Substitutions in an antibody Fv modelled against an ATP synthase subunit

The target is a bacterial ATP synthase F1 complex delta/epsilon subunit N-terminal domain-containing protein.

Target sequence: MKKFKFELVGIEKNYLEEEIEALICETDLGEISILANHHPLITVVKKGEIKIKKNGEIQKILLPFDSILEVKENKARILTMFPI

Starting Fv, numbered sequentially along each chain: VH: DVQLQESGPSLVKPSQTLSLTCSVTGDSIIIIISSWIRKFPGNRLEYMGYVLLKGGTNYNPSLKSRISITRDTSKNQYYLDLNSVTTEDTATYYCANGNYVYWGQGTLVTVSA VL: DIVLTQSPATLSVTPGNSVSLSCRASQSVDDNLHWYQQKSHESPRLLIKYATTRASGIPSRFRGRGRGTRFRLSINSVETEDFGMYFCQQISSPNTTFGGGTKLEIK

Predicted starting complex, target first:
Amino acid sequence: MKKFKFELVGIEKNYLEEEIEALICETDLGEISILANHHPLITVVKKGEIKIKKNGEIQKILLPFDSILEVKENKARILTMFPI
Amino acid sequence: DVQLQESGPSLVKPSQTLSLTCSVTGDSIIIIISSWIRKFPGNRLEYMGYVLLKGGTNYNPSLKSRISITRDTSKNQYYLDLNSVTTEDTATYYCANGNYVYWGQGTLVTVSA
Amino acid sequence: DIVLTQSPATLSVTPGNSVSLSCRASQSVDDNLHWYQQKSHESPRLLIKYATTRASGIPSRFRGRGRGTRFRLSINSVETEDFGMYFCQQISSPNTTFGGGTKLEIK
Repeated sequence: MKKFKFELVGIEKNYLEEEIEALICETDLGEISILANHHPLITVVKKGEIKIKKNGEIQKILLPFDSILEVKENKARILTMFPI
Repeated sequence: DVQLQESGPSLVKPSQTLSLTCSVTGDSIIIIISSWIRKFPGNRLEYMGYVLLKGGTNYNPSLKSRISITRDTSKNQYYLDLNSVTTEDTATYYCANGNYVYWGQGTLVTVSA
Repeated sequence: DIVLTQSPATLSVTPGNSVSLSCRASQSVDDNLHWYQQKSHESPRLLIKYATTRASGIPSRFRGRGRGTRFRLSINSVETEDFGMYFCQQISSPNTTFGGGTKLEIK
């Protein structure tokens, strides 16, 4: 399965960096799935559960605040205002 | 699904360090924020602190001089150390994730001479 | 710290009747508020997450409302298993805080 870099980022620090196969999250327009080499995208991601597929397994991440997803150059970054 | 389970001694003497372990088992979830909460007799709940996946911490100011929260990613475990305990630290101790959707069953720790 | 004030402290109700519990925050927490039920000798049971969303397995008679500083938990047609303590919790700040609780008891 093709992979891309996923980051969960706050104001001062990366909270999580992983090579993943898929990112599944909820936007104002519904659920989206990001795979490797996805077209560039910037959107709001709703708080709650998001999912990553890593090494064939689905893992859940609990996102405490609405955040911004940025996808470009085979990399997906969620920018969160979570005060951690 | 995901289970959090506290373990450690149920009785600690005053002036000693209370040490607890939270073990995470079950479903695949990445816990970014691992928190400790306690409930005193009389049903008051108090946030104690958390540790982040990469080791950063946040502590309740009332405990900051006595508390340490750490983690071991290889064991899926998180730890609470509370130094210099008194009888006022008698409580039920819970681990929880940072969104407080998942909680452990709780463990009663009595501080008594 | 964000102070949560729950009212009433105690609420007596006959099973079958409906009740509404209040939680007020000292400053806006947006919808970052959870409601819990806690019975004696048990861990908190998450009822409502993010002010309005029922947690998995929670009966539809539980309903959360509110945003900002004022929140309510409604229980329609209270059942005997509903008696116990109810807490609100804000997760808007790193230093999460809890309300003092409302005891729901049989009238």

Nothing here was measured in a lab: the structures are computed, and each effect is called from a prediction of the interface.

We begin with VH Ser28→Gly and VH Ile32→Met, which together are predicted to be harmful relative to the starting design, our first reference. Both sit in CDR-H1. VH Ser28 makes a backbone hydrogen bond with Lys60 in a target strand, while VH Ile32 rests against the target's Leu8, Tyr15, Leu16 and Ile61. The variant has no reliable pose. Glycine and methionine both add flexibility, which may unsettle the loop, but we cannot separate their effects.

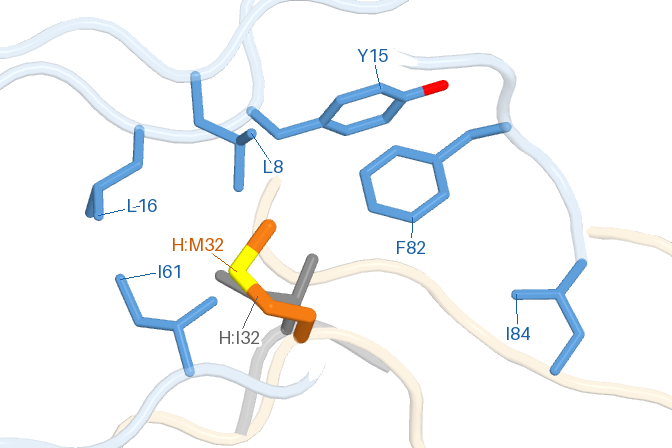
VH Ile32→Met near target Leu8, Tyr15, Leu16 and Ile61, with the old side chain gray, the new one orange and the target blue. Dashes in these pictures mark polar contacts in a single prediction; the text follows the consensus of the predictions, so the two can differ.

With VH Lys54→Met, in CDR-H2, predicted affinity decreases. The lysine lies against target Tyr15, and with methionine the model cannot place the antibody with confidence. Methionine keeps a long, flexible chain, so the missing charged tip may be what matters.

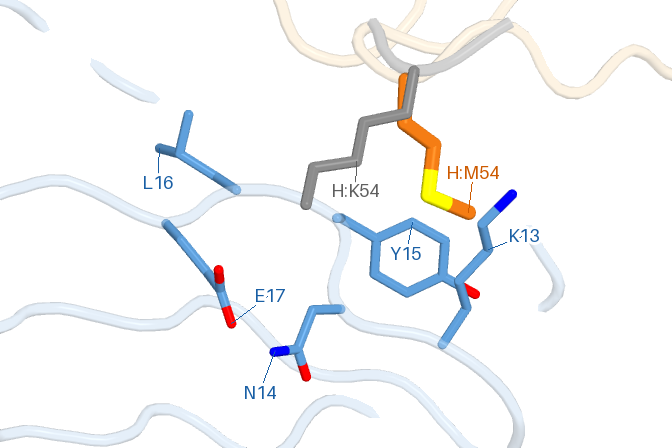
VH Lys54→Met laid onto the reference pose, near target Asn14, Tyr15 and Leu16.

Next comes VH Ile33→Leu, in CDR-H1, and predicted affinity increases sharply. The isoleucine touches target Phe82, whereas the leucine, in a shifted pose, meets Pro64 and Phe65. VH Ile30 gains a backbone hydrogen bond with target Leu62, VH Ile31 reaches that same residue, and VH Ile32 trades target Leu8 for Pro64. Moving the branch one carbon away from the backbone seems to let the loop pair more fully with the target strand. This variant becomes the reference.

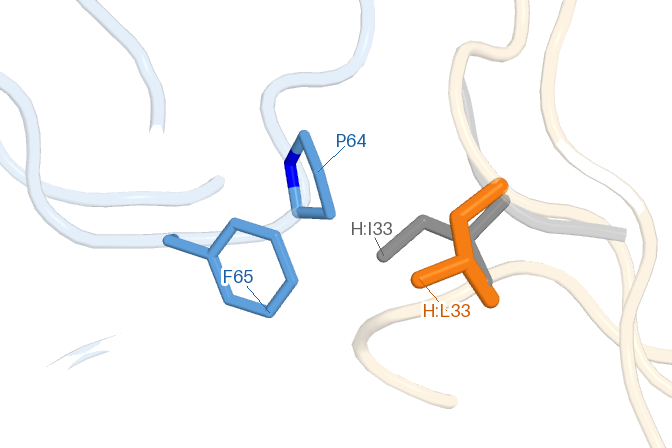
VH Ile33→Leu beside target Pro64 and Phe65, with the old binder laid onto the new pose.

Combining VH Leu33→Ile with VH Gly98→Pro is predicted to be very harmful. The restored isoleucine leaves target Pro64 and Phe65 for Phe82. In CDR-H3, the proline touches target Leu62, where glycine had no steady partner, but the pose shifts and VH Ile31 loses that residue. Reversing the previous gain is a plausible cause, although the proline may contribute too.

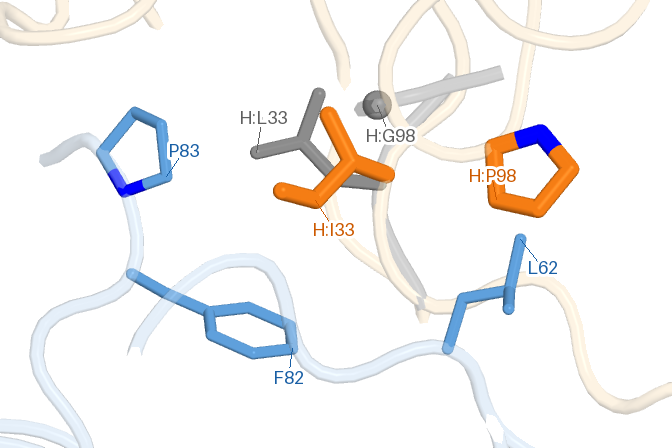
VH Leu33→Ile and VH Gly98→Pro near target Leu62, Phe82 and Pro83, with the old binder laid onto the new pose.

For VH Ile32→Tyr, predicted affinity decreases steeply. In the reference, this isoleucine sits among the target's Tyr15, Ile61 and Pro64, and with tyrosine no dependable pose emerges. A large ring with a polar hydroxyl is probably a poor match for a hydrophobic site that accommodates a compact aliphatic group.

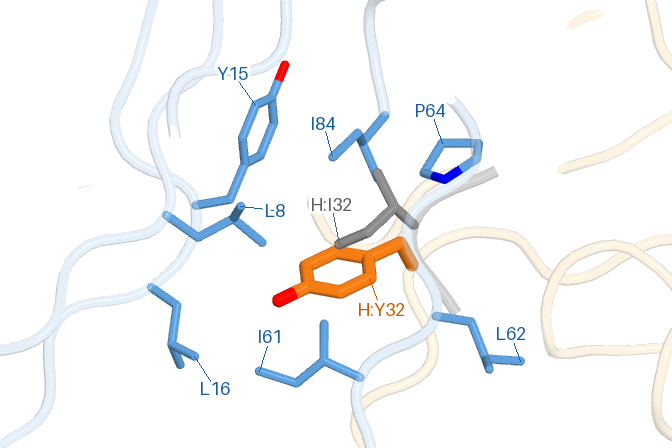
VH Ile32→Tyr among target Tyr15, Ile61 and Pro64.

VH Ile29→Glu together with VH Ile31→Trp is predicted to be strongly harmful. Both isoleucines cover target Leu62, and VH Ile29 also lies along Lys60. One might expect glutamate to suit that lysine, yet the modelled complex becomes uncertain. A charge beside the leucine could be responsible, as could the bulk of tryptophan.

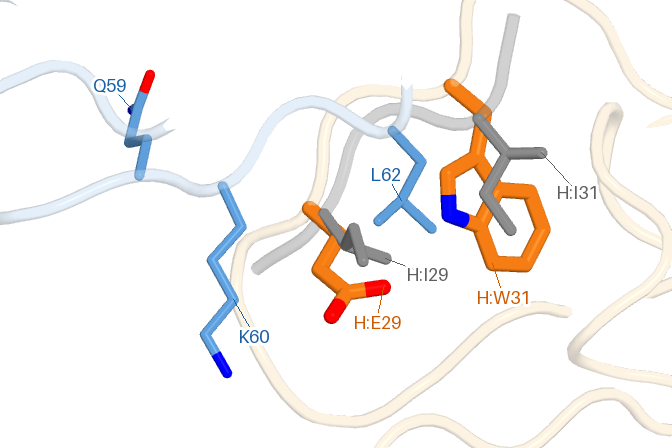
VH Ile29→Glu and VH Ile31→Trp near target Gln59, Lys60 and Leu62.

Now take VH Gly98→Pro by itself: predicted affinity decreases greatly. The proline only grazes target Leu62, and the pose moves. VH Asn99 gains target Pro64, but VH Ile31 loses Leu62, VH Tyr50 loses Phe82 and VH Leu52 loses Ile11. With asparagine next door, restricting this backbone appears to disturb contacts in the other VH loops.

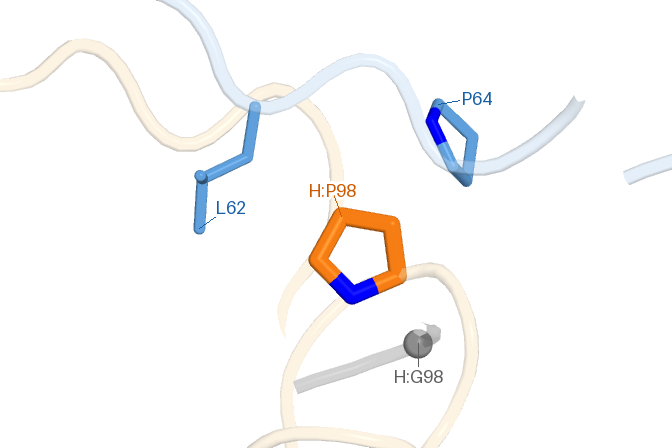
VH Gly98→Pro beside target Leu62 and Pro64.

Back in CDR-H2, VH Gly55→Thr is predicted to be very harmful. The glycine backbone hydrogen-bonds to Glu12 in a target loop, while threonine merely brushes Glu12 and Lys13. The salt bridge from VH Asp27 to target Lys60 also disappears. Glycine can adopt backbone angles that are difficult for a beta-branched residue, and this turn may depend on them.

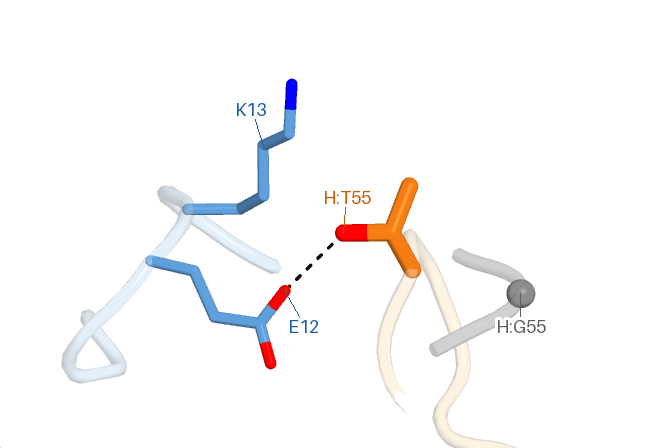
VH Gly55→Thr beside target Glu12 and Lys13.

When VH Leu52→Ile is paired with VH Leu53→Asn, predicted affinity decreases by a wide margin. VH Leu52 lies against target Ile11 and Glu12, and VH Leu53 rests on Tyr15 while its backbone bonds to Glu12. In the variant, the isoleucine moves to Tyr15 and the asparagine bonds to that residue's backbone. The pose shifts, and the backbone bond between VH Ile30 and target Leu62 is lost. One new polar contact apparently cannot make up for these losses.

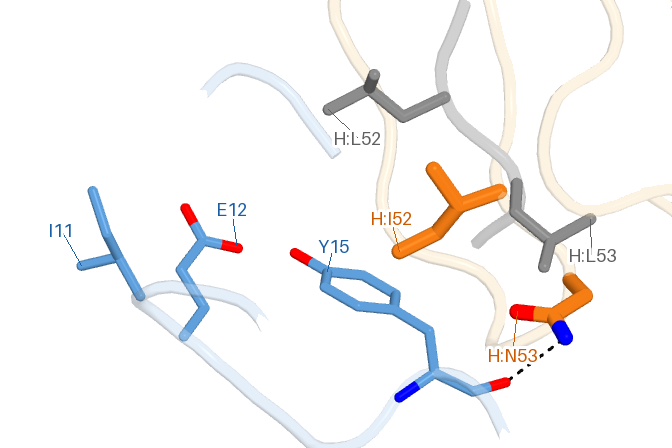
VH Leu52→Ile and VH Leu53→Asn near target Ile11, Glu12 and Tyr15.

On its own, VH Leu52→Ile is also predicted to be highly harmful. The side chain again leaves target Ile11 and Glu12, this time for Lys13 and Tyr15, and VH Ile30 again loses its backbone bond to target Leu62. So the asparagine is not needed for a large loss. Since leucine and isoleucine are similarly hydrophobic, shape is the likely explanation.

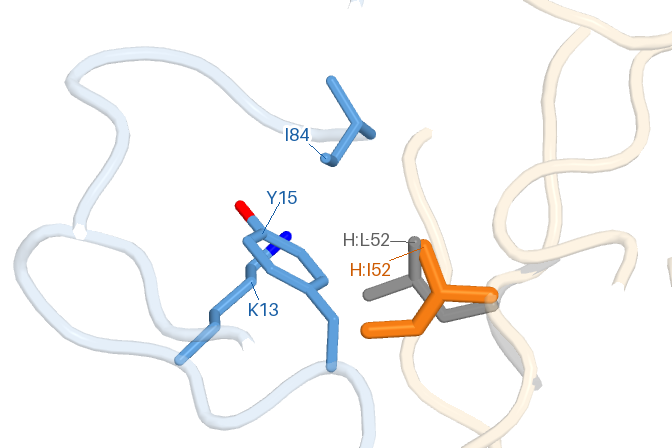
VH Leu52→Ile near target Lys13 and Tyr15, with the old binder laid onto the new pose.

The pair VH Gly98→Pro and VH Asn99→Pro is predicted to be helpful. Where the asparagine only skimmed target Lys47, Gly48 and Leu63, VH Pro99 settles against Lys47, Gly48 and Leu62. VH Pro98 now meets target Pro64, and VH Ile29 gains Ile61. Remember that VH Pro98 alone was predicted to be harmful, so its effect depends on its neighbour. Two consecutive rings may hold CDR-H3 in a shape that fits this surface, though we have not seen VH Pro99 alone. Both substitutions enter the reference.

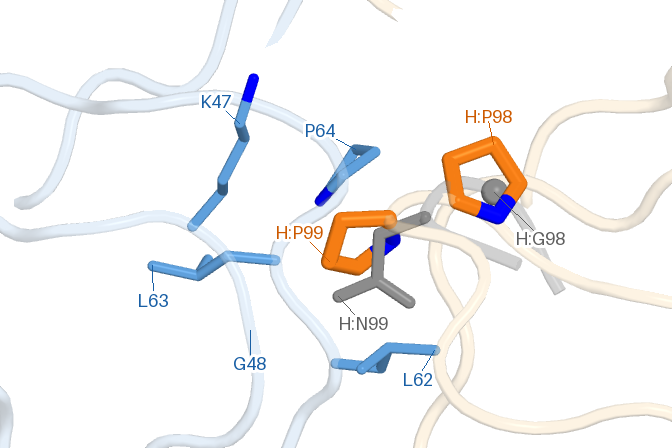
VH Gly98→Pro and VH Asn99→Pro near target Lys47, Gly48, Leu62 and Pro64.

Turning to the light chain, VL Tyr50→Trp is predicted to be harmless, with no clear gain. Either ring in this CDR-L2 position lies against target Lys47. The larger one finds no additional partner, so we keep the reference.

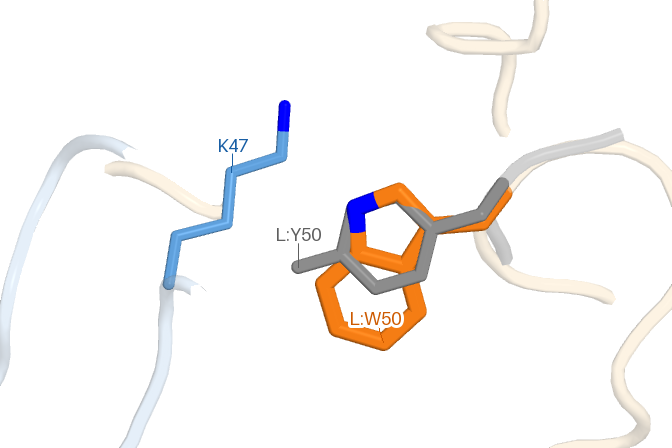
VL Tyr50→Trp beside target Lys47.

With VL Ile91→Ser and VL Ser93→Asn, both in CDR-L3, predicted affinity is essentially unchanged. A faint contact from VL 91 to target Lys47 gives way to an equally faint one with Pro83, and VL 93 has no steady partner in either form. VL Asn32 loses its hydrogen bond to target Lys47 without evident cost, suggesting that this edge contributes little. Neither substitution is kept.

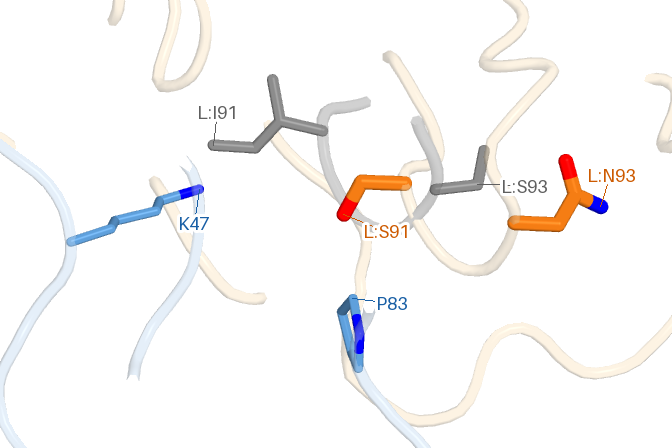
VL Ile91→Ser and VL Ser93→Asn near target Lys47 and Pro83.

VH Ser28→Phe decreases predicted affinity. In the reference, the serine hydrogen-bonds to target Gln59 through both side chain and backbone, and pairs with the backbone of Lys60. Phenylalanine keeps only a glancing contact with Lys60. It has no hydroxyl to offer, and its bulk may keep the two backbones apart.

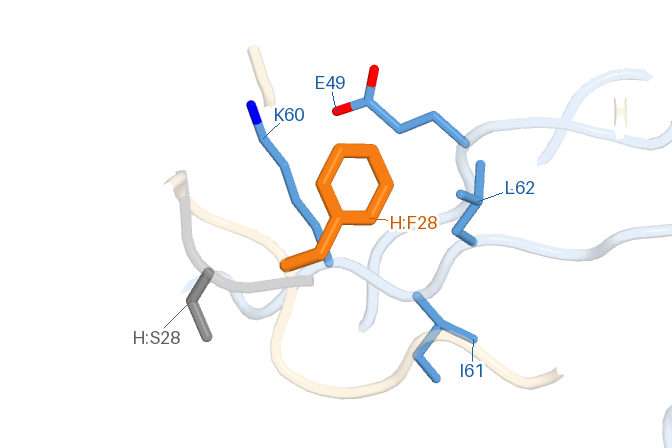
VH Ser28→Phe near target Lys60, Ile61 and Leu62, with the old binder laid onto the new pose.

Changing a tyrosine in each chain, VH Tyr50→Phe and VL Tyr50→Gly, is predicted to be helpful. The VH ring, in CDR-H2, stays against target Phe82, while the VL position gives up its contact with Lys47. Dropping a hydroxyl may suit the nonpolar Phe82, or removing the VL ring may free some room. The contacts do not settle which matters, and both substitutions are carried into the reference.

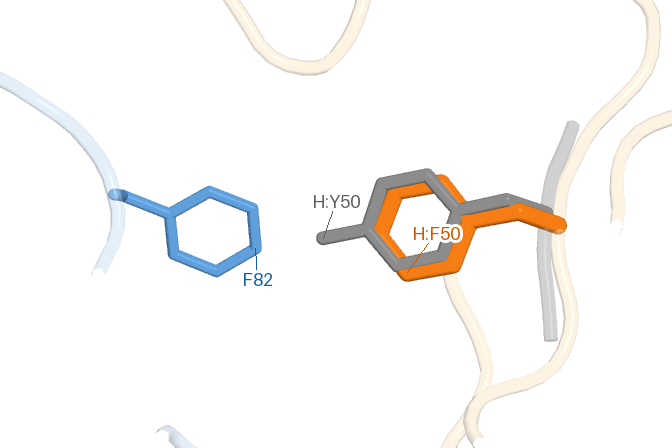
VH Tyr50→Phe beside target Phe82.

With VH Asp27→Glu and VH Tyr102→Phe, predicted affinity decreases drastically. The aspartate forms a salt bridge with target Lys60, and the tyrosine, in CDR-H3, hydrogen-bonds to Glu49 while lying against Leu62. The variant yields no trustworthy pose. Both changes look conservative, but one lengthens the reach of a charge and the other removes a hydrogen-bond donor, and either could be to blame.

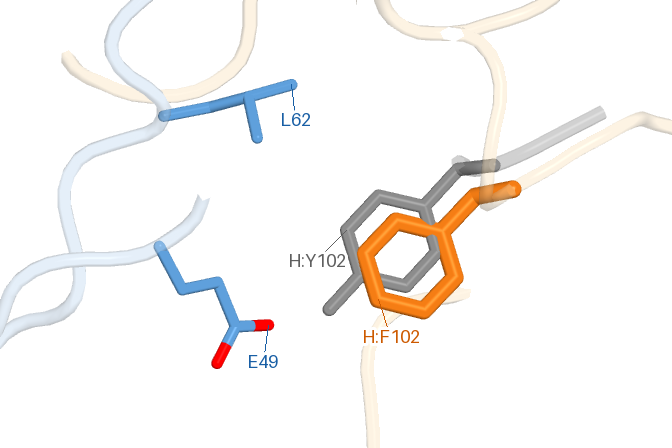
VH Tyr102→Phe laid onto the reference pose, near target Glu49 and Leu62.

VH Pro99→Val is predicted to be very harmful. The proline fits against target Lys47, Gly48 and Leu62, whereas valine just reaches Lys47. Farther away, VH Ser28 loses its backbone bond to target Gln59, and VH Leu52 loses Ile11. Valine is nonpolar and similar in size, so the ring's shape and backbone constraint probably matter, at least next to VH Pro98.

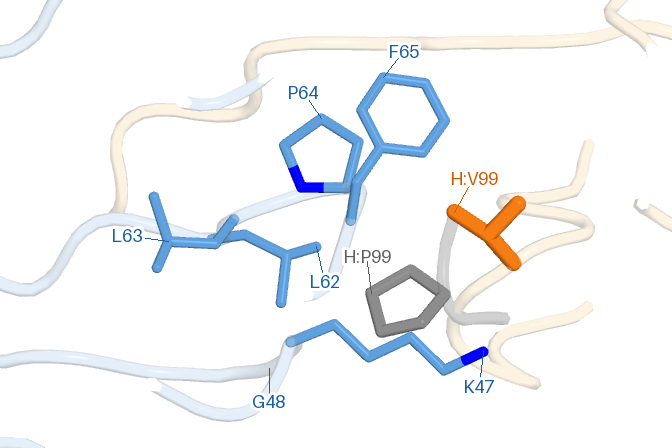
VH Pro99→Val near target Lys47, Gly48 and Leu62.

The best design overall therefore carries VH Ile33→Leu, VH Tyr50→Phe, VH Gly98→Pro, VH Asn99→Pro and VL Tyr50→Gly. Its interface is modelled with confidence, and its predicted affinity is far above that of the starting design.

Final Fv: VH: DVQLQESGPSLVKPSQTLSLTCSVTGDSIIIILSSWIRKFPGNRLEYMGFVLLKGGTNYNPSLKSRISITRDTSKNQYYLDLNSVTTEDTATYYCANPPYVYWGQGTLVTVSA VL: DIVLTQSPATLSVTPGNSVSLSCRASQSVDDNLHWYQQKSHESPRLLIKGATTRASGIPSRFRGRGRGTRFRLSINSVETEDFGMYFCQQISSPNTTFGGGTKLEIK

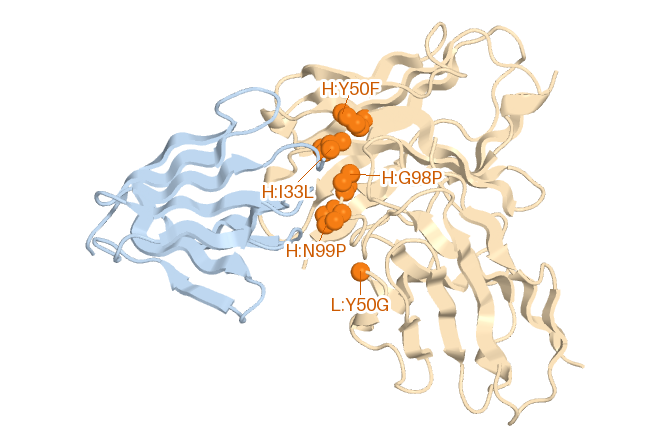
The final complex, with the target pale blue, the binder pale orange and the side chains that differ from the start as orange spheres.

So what does this target want? The predictions favor an interface carried mainly by VH, with CDR-H1 running along the target strand from Gln59 to Leu62. VH Asp27 supplies the charge for target Lys60, and a small, polar VH Ser28 bonds to Gln59. Isoleucines at VH 29 to 32 cover the hydrophobic surface, and leucine at VH 33 reaches target Pro64 and Phe65.

In CDR-H2, they favor phenylalanine at VH 50 against target Phe82, introduced along with glycine at VL 50, and a turn of VH Leu52, Leu53, Lys54 and Gly55 that offers its backbone to target Glu12. In CDR-H3, they favor prolines at both VH 98 and 99, with VH Tyr102 retained beside target Glu49. The VL positions tested appear more tolerant.

The predictions argue against aromatic bulk at VH 28 or 32, beta-branched side chains at VH 33, 52 or 55, methionine in place of VH Lys54, and proline at VH 98 without its partner at 99. On this surface, even a swap between leucine and isoleucine can change the modelled pose and greatly alter predicted affinity.